The target is a PadR N-terminal domain-containing transcription regulator from Gammaproteobacteria, with the sequence: MSDTEPHLKKFQKELSTGTVSLVLLAVLAQSGEPLYGYQIAKRLEQTGDPLLGGKQSALYPVLRNLSAAGLADSHVEPSVSGPPRRYYRITPLGRRVLAEWRTSWDTTRQSVDAVLEGQLR

The starting design is an 88-residue minibinder: SNLTLEYVFSTAETGDKSSDERLEEALDKLYDIADSADLSSDSRQIIKDWLNFAAEQDSGRYTFDAGNARVFTGKENGEMTLEITYFN

Predicted starting complex, target first:
Amino acid sequence: MSDTEPHLKKFQKELSTGTVSLVLLAVLAQSGEPLYGYQIAKRLEQTGDPLLGGKQSALYPVLRNLSAAGLADSHVEPSVSGPPRRYYRITPLGRRVLAEWRTSWDTTRQSVDAVLEGQLR
Amino acid sequence: SNLTLEYVFSTAETGDKSSDERLEEALDKLYDIADSADLSSDSRQIIKDWLNFAAEQDSGRYTFDAGNARVFTGKENGEMTLEITYFN
């Protein structure tokens, strides 16, 4: 194990914690239909490097918090076999908030990149 | 008589971890337990699917069959529980 690996893992966790709500809300906004947890996890895998560490178990607290804030809502549908499935969709408030979060992210990304490239103004 | 195995993990926040982080850790441990159960792979997957569903709810108690086992899972009172009763 390299002596830098623990520092990288800590950084990645901190970055994921700060961005996971943005990414999940965007996944819901891009869908034309409600999604349940497995489907959300699969969409995240398809979009590249998972900020969530690839664990489905990490999604449920974030989805619950988005729902509690009114940015997503959900409904439960029975299944032929196995447990019911909770389907999530973005709300109109969620779409407006996502637009603001995207703008904030763009500003943050540009500011960080400016420092890393030595282009402070 | 039947063999019953019970696993209980606290999800209450601590000084270092939120209740959400504790839930994620509990689920990871319960997934490992389900994968080690003396049941078919299909039955193990049923247990994991119910664990996921229970974790999504604010609280709840669920009993179901998985192969030759009666299974209970619950999320309540700052705990996640899995109980497997094998019947023969």

The site combines a helical surface of the target, including Lys13, Ser57, Ala58, Tyr60, Pro61, Arg64 and Asn65, with strand residues Val76, Arg86 and Tyr88 and loop residues Lys55, Gly82, Pro83 and Pro84. The binder's first helix faces the helical surface, while its second runs past Tyr60 and the proline-containing loop. All structures and binding effects described here are computed rather than measured.

## Round 1: Asp20Trp

Asp20, in the binder's first helix, rests on target Pro61, forms a salt bridge with Arg64 and hydrogen-bonds to Asn65. Once Asp20Trp is in the sequence, predicted affinity is lower than for the starting design. The variant cannot be placed on the target with confidence, so any explanation is tentative, but a bulky indole is probably a poor substitute for a compact group with two polar partners.

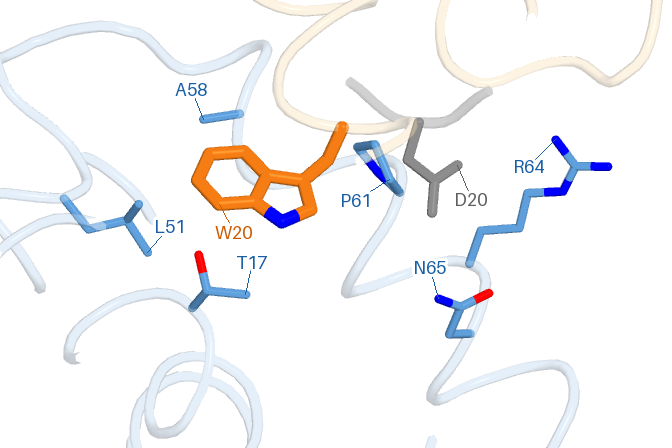
Asp20Trp is shown near target Pro61, Arg64 and Asn65, with the old side chain in gray, the new one in orange and target residues in blue. Throughout, dashed lines are the polar contacts of just the one model drawn; the text goes by what most predictions agree on, which may be fewer bonds.

## Round 2: Glu56Tyr

Glu56, at the end of the binder's second helix, lies against target Tyr60 and Arg86. Glu56Tyr is a large loss for predicted binding, and no reliable bound arrangement emerges. A rigid, neutral ring may be unable to replace a flexible acid beside the positively charged arginine.

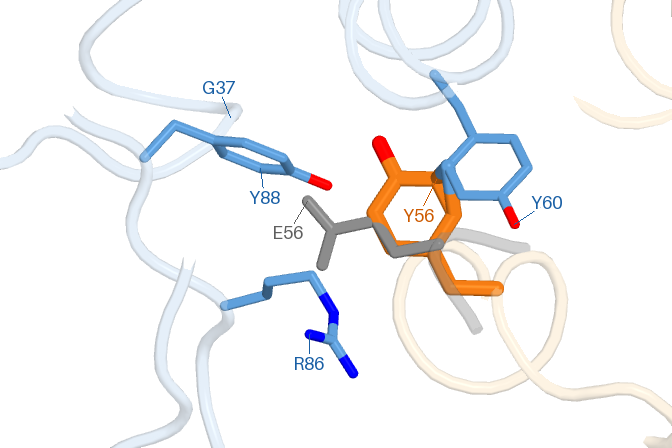
Glu56Tyr is shown with target Gly37, Tyr60, Arg86 and Tyr88.

## Round 3: Ile46Leu

Ile46, in the binder's second helix, makes no consistent contact with the target. For this binder, Ile46Leu is predicted to help binding, and the variant becomes the best design so far. The leucine grazes target Gly82 and Pro83, and binder Glu24 gains a contact with target Ser57. Leucine suits helices better than β-branched isoleucine, so the benefit may owe as much to a better-seated helix as to these light contacts.

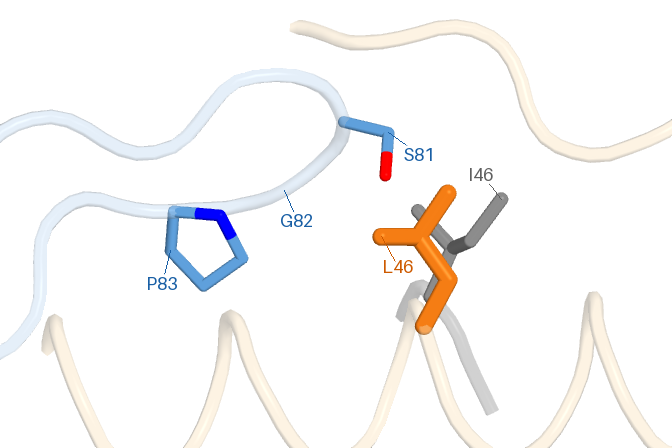
Ile46Leu is shown beside target Ser81, Gly82 and Pro83.

## Round 4: Glu56Arg

In the design carrying Leu46, binder Glu56 touches target Tyr60 and hydrogen-bonds to Tyr88. Under Glu56Arg, computed affinity for the target goes down sharply. The modelled complex is too uncertain to assign new contacts. Reversing the charge removes a hydrogen-bond acceptor and plausibly introduces repulsion from target Arg86.

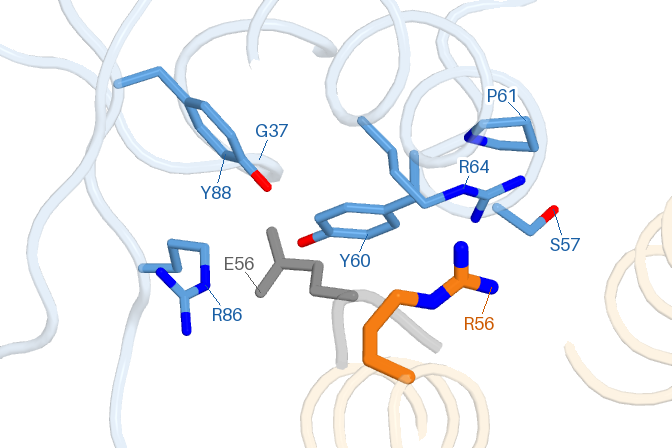
Glu56Arg is shown among target Tyr60, Arg64, Arg86 and Tyr88.

## Round 5: Asp20Trp

This substitution now enters the Leu46 background, where binder Asp20 still engages target Pro61, Arg64 and Asn65. When Asp20Trp is introduced into the best design so far, predicted binding declines steeply. Here the tryptophan can be placed, lying against target Tyr60, Pro61 and Arg64, but the salt bridge and hydrogen bond are gone, and binder Glu24 loses its contact with target Ser57. The added nonpolar surface apparently does not make up for the polar interactions.

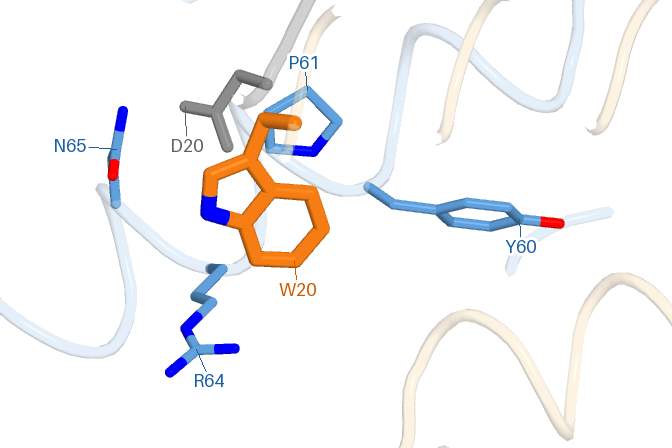
Asp20Trp is shown with target Tyr60, Pro61, Arg64 and Asn65.

## Round 6: Phe53Leu

Phe53, in the binder's second helix, covers a nonpolar patch formed by target Val76, Pro83 and Pro84. When Phe53Leu is applied, binding is expected to weaken greatly. Leucine keeps both prolines but no longer reaches Val76. Hydrophobicity alone thus seems insufficient, and the patch probably needs the reach and flat face of the aromatic ring.

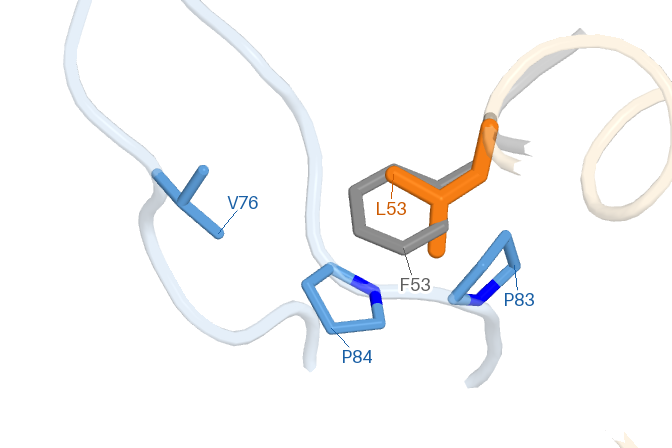
Phe53Leu is shown against target Val76, Pro83 and Pro84.

## Round 7: Ala55Glu

Binder Ala55, also in the second helix, sits against target Tyr60 and hydrogen-bonds to Arg64 through its backbone. With Ala55Glu in the sequence, modelled affinity is much lower. The glutamate forms a salt bridge with Arg64, and binder Glu56 forms one with target Arg86, but both of the alanine's interactions disappear. Binder Glu24 also loses target Lys55 and Ser57, and binder Trp50 loses target Pro84. This spread suggests that the larger side chain shifts the whole binder.

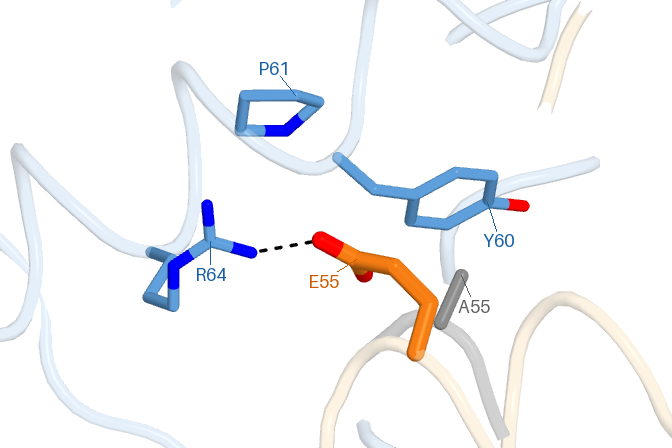
Ala55Glu is shown near target Tyr60, Pro61 and Arg64.

## Round 8: Glu56Ala

This substitution trims binder Glu56, the partner of target Tyr60 and Tyr88, to a methyl group. Glu56Ala is a major loss for computed binding and leaves the binder without a dependable placement. Since a small residue fares as poorly as tyrosine and arginine, the common cause is more likely the missing glutamate interactions than crowding.

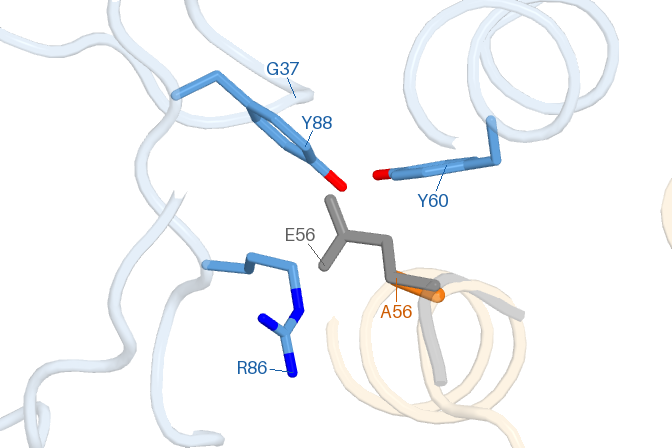
Glu56Ala is shown with target Gly37, Tyr60, Arg86 and Tyr88.

## Round 9: Ala55Ser

Serine adds a hydroxyl to binder Ala55, which contacts target Tyr60 and, through its backbone, Arg64. In this binder, Ala55Ser is predicted to hinder binding severely. The serine holds no lasting target contact, and binder Glu24, Trp50 and Glu56 lose their interactions with target Lys55, Pro84 and Tyr88, respectively. Together with the glutamate result, this points to a need for a small, nonpolar side chain beside the Tyr60 ring.

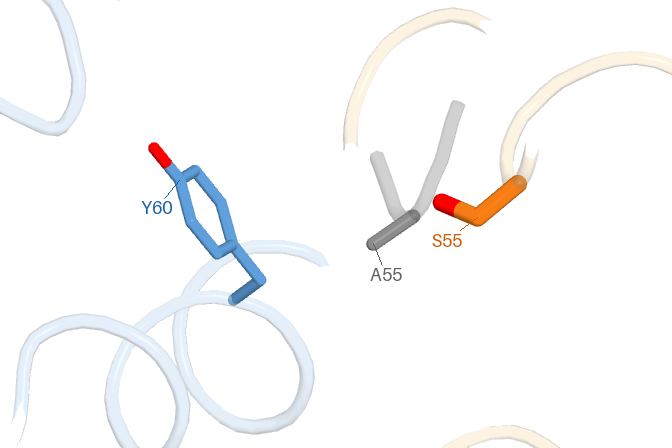
Ala55Ser is shown beside target Tyr60.

## Round 10: Leu23Glu

Leu23, in the binder's first helix, only brushes target Arg64. Under Leu23Glu, predicted affinity goes up, and the substitution is carried forward with Ile46Leu. The glutamate forms a salt bridge with Arg64, while binder Leu27 gains contact with target Tyr60. Unlike position 55, this position seems able to offer the arginine an acid without disturbing the rest of the interface.

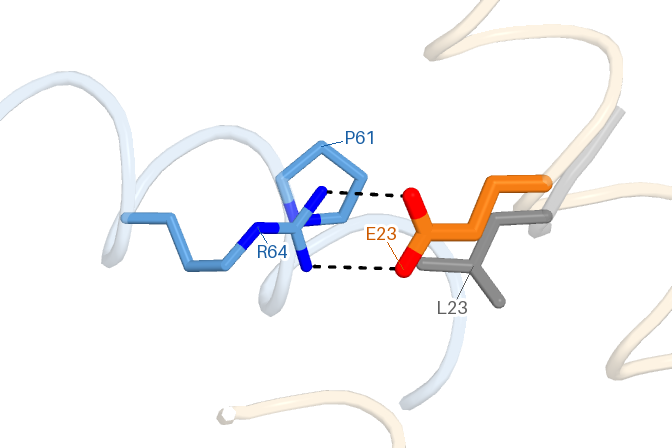
Leu23Glu is shown with target Pro61 and Arg64.

## Round 11: Glu24Val

Binder Glu24, next along the first helix, now forms salt bridges with target Lys13 and Lys55 and lies against Ser57 and Ala58. When Glu24Val is introduced, modelled binding improves, giving a new best design so far. Valine gives up both salt bridges, keeps Ser57 and Ala58, and adds target Pro61. A compact nonpolar group probably fits this surface better, and the two lysines still have partners in binder Glu21 and Asp28.

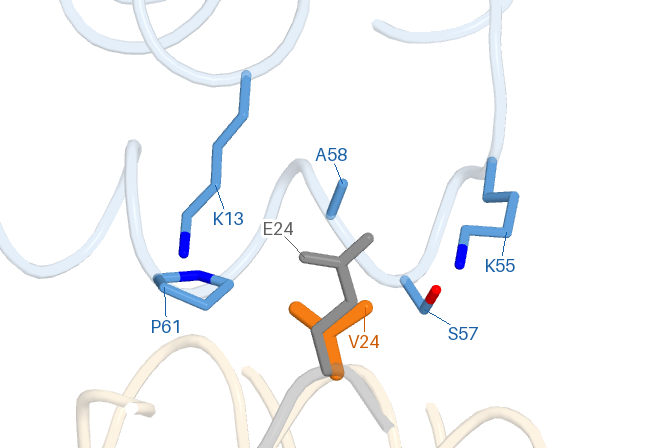
Glu24Val is shown among target Lys13, Lys55, Ser57, Ala58 and Pro61.

## Round 12: Asn52Arg

Asn52, in the binder's second helix, leans on target Tyr60. With Asn52Arg applied, binding is expected to weaken. Arginine still touches Tyr60, but binder Leu27 and Ala55 lose their contacts with that ring, and binder Tyr31 parts from target Ser57. The longer side chain may disrupt the close fit of its neighbours around the tyrosine.

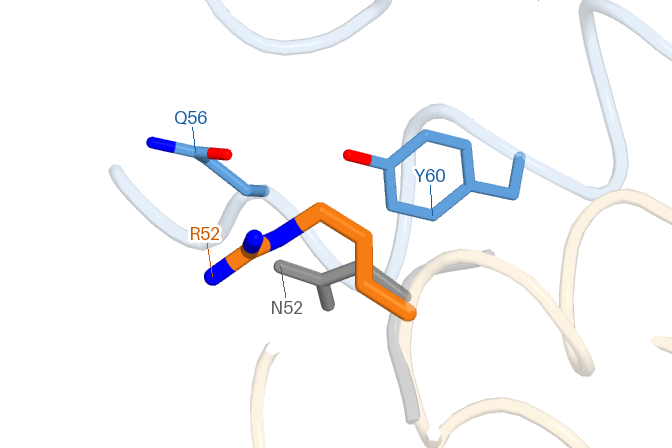
Asn52Arg is shown near target Gln56 and Tyr60.

## Round 13: Glu13Pro

Binder Glu13 lies in a loop and has no stable partner on the target. Once Glu13Pro is in place, predicted affinity is essentially unchanged, and the substitution is not kept. Proline likewise stays clear of the target, and the loop appears to tolerate its restricted backbone.

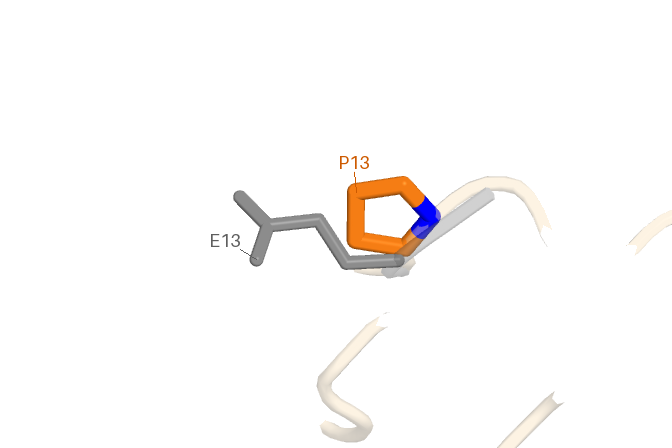
Glu13Pro is shown, with no target residue near enough to draw.

## Round 14: Phe53Ile + Lys75Gln

Binder Phe53 covers target Val76, Pro83 and Pro84, while Lys75, in the binder's third strand, holds a positive charge near target Arg64. Phe53Ile + Lys75Gln is a large loss for predicted binding. Isoleucine only skims target Pro83, Pro84 and Arg85, and binder Trp50 loses target Gly82. Gln75 lightly touches Arg64, which gains a salt bridge with binder Asp58. Losing the ring is a plausible cause, given Phe53Leu, but this round cannot separate the two substitutions.

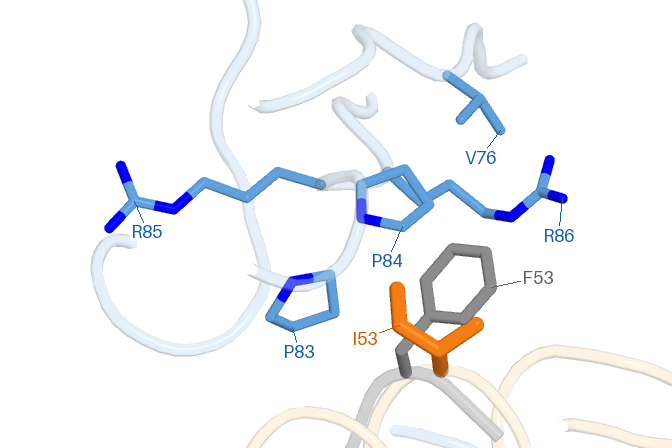
Phe53Ile is shown with target Val76, Pro83, Pro84, Arg85 and Arg86.

## Round 15: Phe87Leu

Phe87, in a loop at the binder's C terminus, does not regularly meet the target. For this binder, Phe87Leu is computed to be roughly binding-neutral, and phenylalanine is retained. Leucine also lies outside the interface, which probably explains the lack of effect.

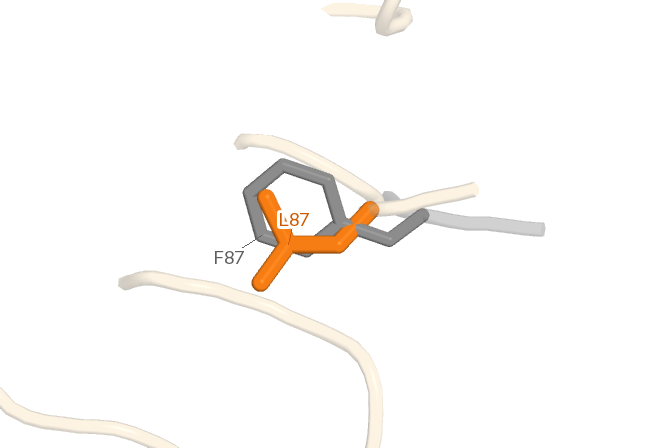
Phe87Leu is shown, with no target residue within drawing range.

## Round 16: Ser41Asp + Ala54Leu

Ser41 and Ala54 both belong to the binder's second helix, and neither has a persistent target contact. Under Ser41Asp + Ala54Leu, predicted affinity rises, and both are carried forward. Neither new residue engages the target, and binder Tyr31 loses target Ser57, so the contacts do not explain the gain. An acid near the start of the helix or fuller packing within the binder could stabilize the fold, but neither substitution can be credited alone.

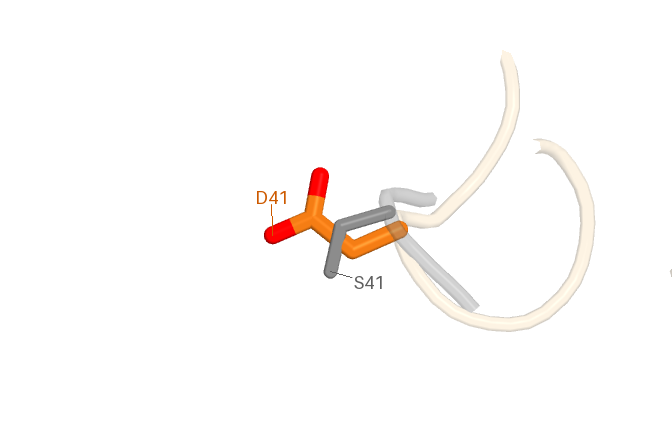
Ser41Asp is shown, with no target residue close enough to appear.

## Round 17: Asp20Asn

Asparagine removes the charge of binder Asp20, which contacts target Pro61, Arg64 and Asn65, while preserving its size. When Asp20Asn is introduced into the best design so far, modelled binding holds about steady, and aspartate stays. Asparagine keeps Pro61 and trades the Arg64 salt bridge for a hydrogen bond. The bond to Asn65 is lost, while binder Asn52 gains one to target Tyr60. Set beside the tryptophan results, this suggests that compact size and polarity matter more here than charge, at least with binder Glu23 also pairing with Arg64.

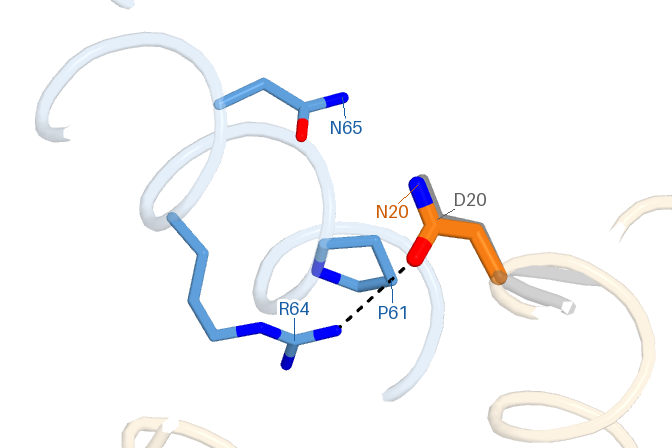
Asp20Asn is shown with target Pro61, Arg64 and Asn65.

## Round 18: Glu21Pro + Phe53Glu

Glu21, in the binder's first helix, forms a salt bridge with target Lys13, and binder Phe53 rests on target Val76, Pro83 and Pro84. When Glu21Pro + Phe53Glu is applied, binding is expected to weaken drastically, and no trustworthy complex is obtained. Proline cannot pair with the lysine and may distort the helix, while glutamate would bring a charge to a nonpolar patch. Either or both could be responsible.

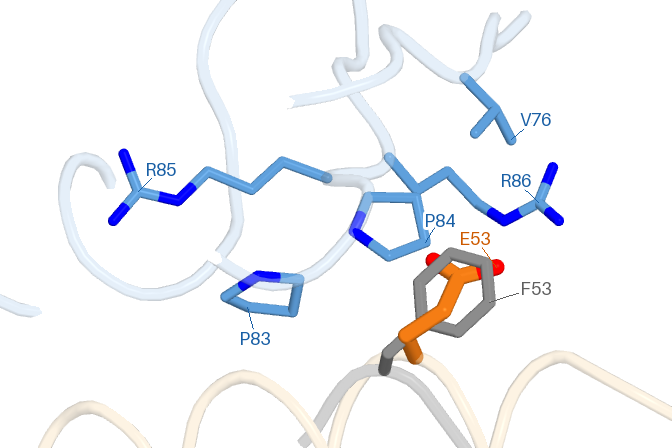
Phe53Glu is shown with target Val76, Pro83, Pro84, Arg85 and Arg86.

## The final design

The best design overall carries Leu23Glu + Glu24Val + Ser41Asp + Ile46Leu + Ala54Leu. It is predicted to bind far better than the starting design, and its interface is modelled with confidence.

Its sequence is: SNLTLEYVFSTAETGDKSSDEREVEALDKLYDIADSADLSDDSRQLIKDWLNFLAEQDSGRYTFDAGNARVFTGKENGEMTLEITYFN

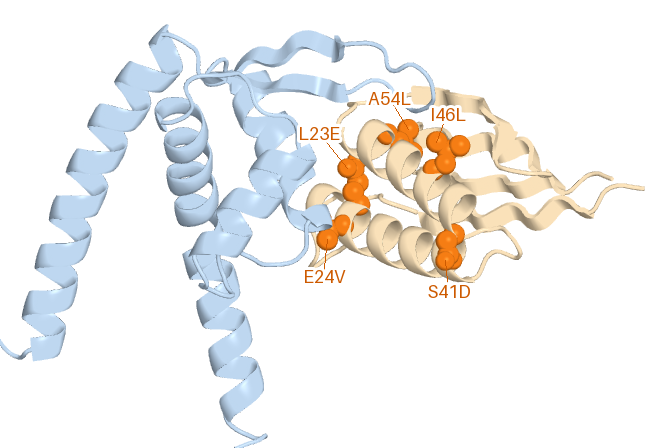
The final complex is shown with the target in pale blue, the binder in pale orange and the side chains that differ from the start as orange spheres.

## What the target wants from a binder

On the binder's first helix, the predictions favor a nonpolar centre flanked by acidic or polar residues. Binder Val24 and Leu27 together cover target Ser57, Ala58, Tyr60 and Pro61, while binder Glu21, Glu23 and Asp28 pair with target Lys13, Arg64 and Lys55, respectively. Position 20 suits a compact polar side chain, either aspartate or asparagine.

On the second helix, they favor phenylalanine at position 53 to span target Val76, Pro83 and Pro84, with binder Trp50 alongside on the same loop. Target Tyr60 is best met, among the residues tried, by binder Asn52, Ala55 and Glu56, the last of which also reaches target Arg86 and Tyr88. Leu46 and the pair Asp41 and Leu54 are preferred despite little or no direct contact.

The predictions disfavor a bulky ring at binder position 20, a long basic side chain at 52, loss of the aromatic ring at 53, a polar or charged group at 55 and removal of the glutamate at 56. A new salt bridge appears worthwhile only where it leaves the surrounding packing intact.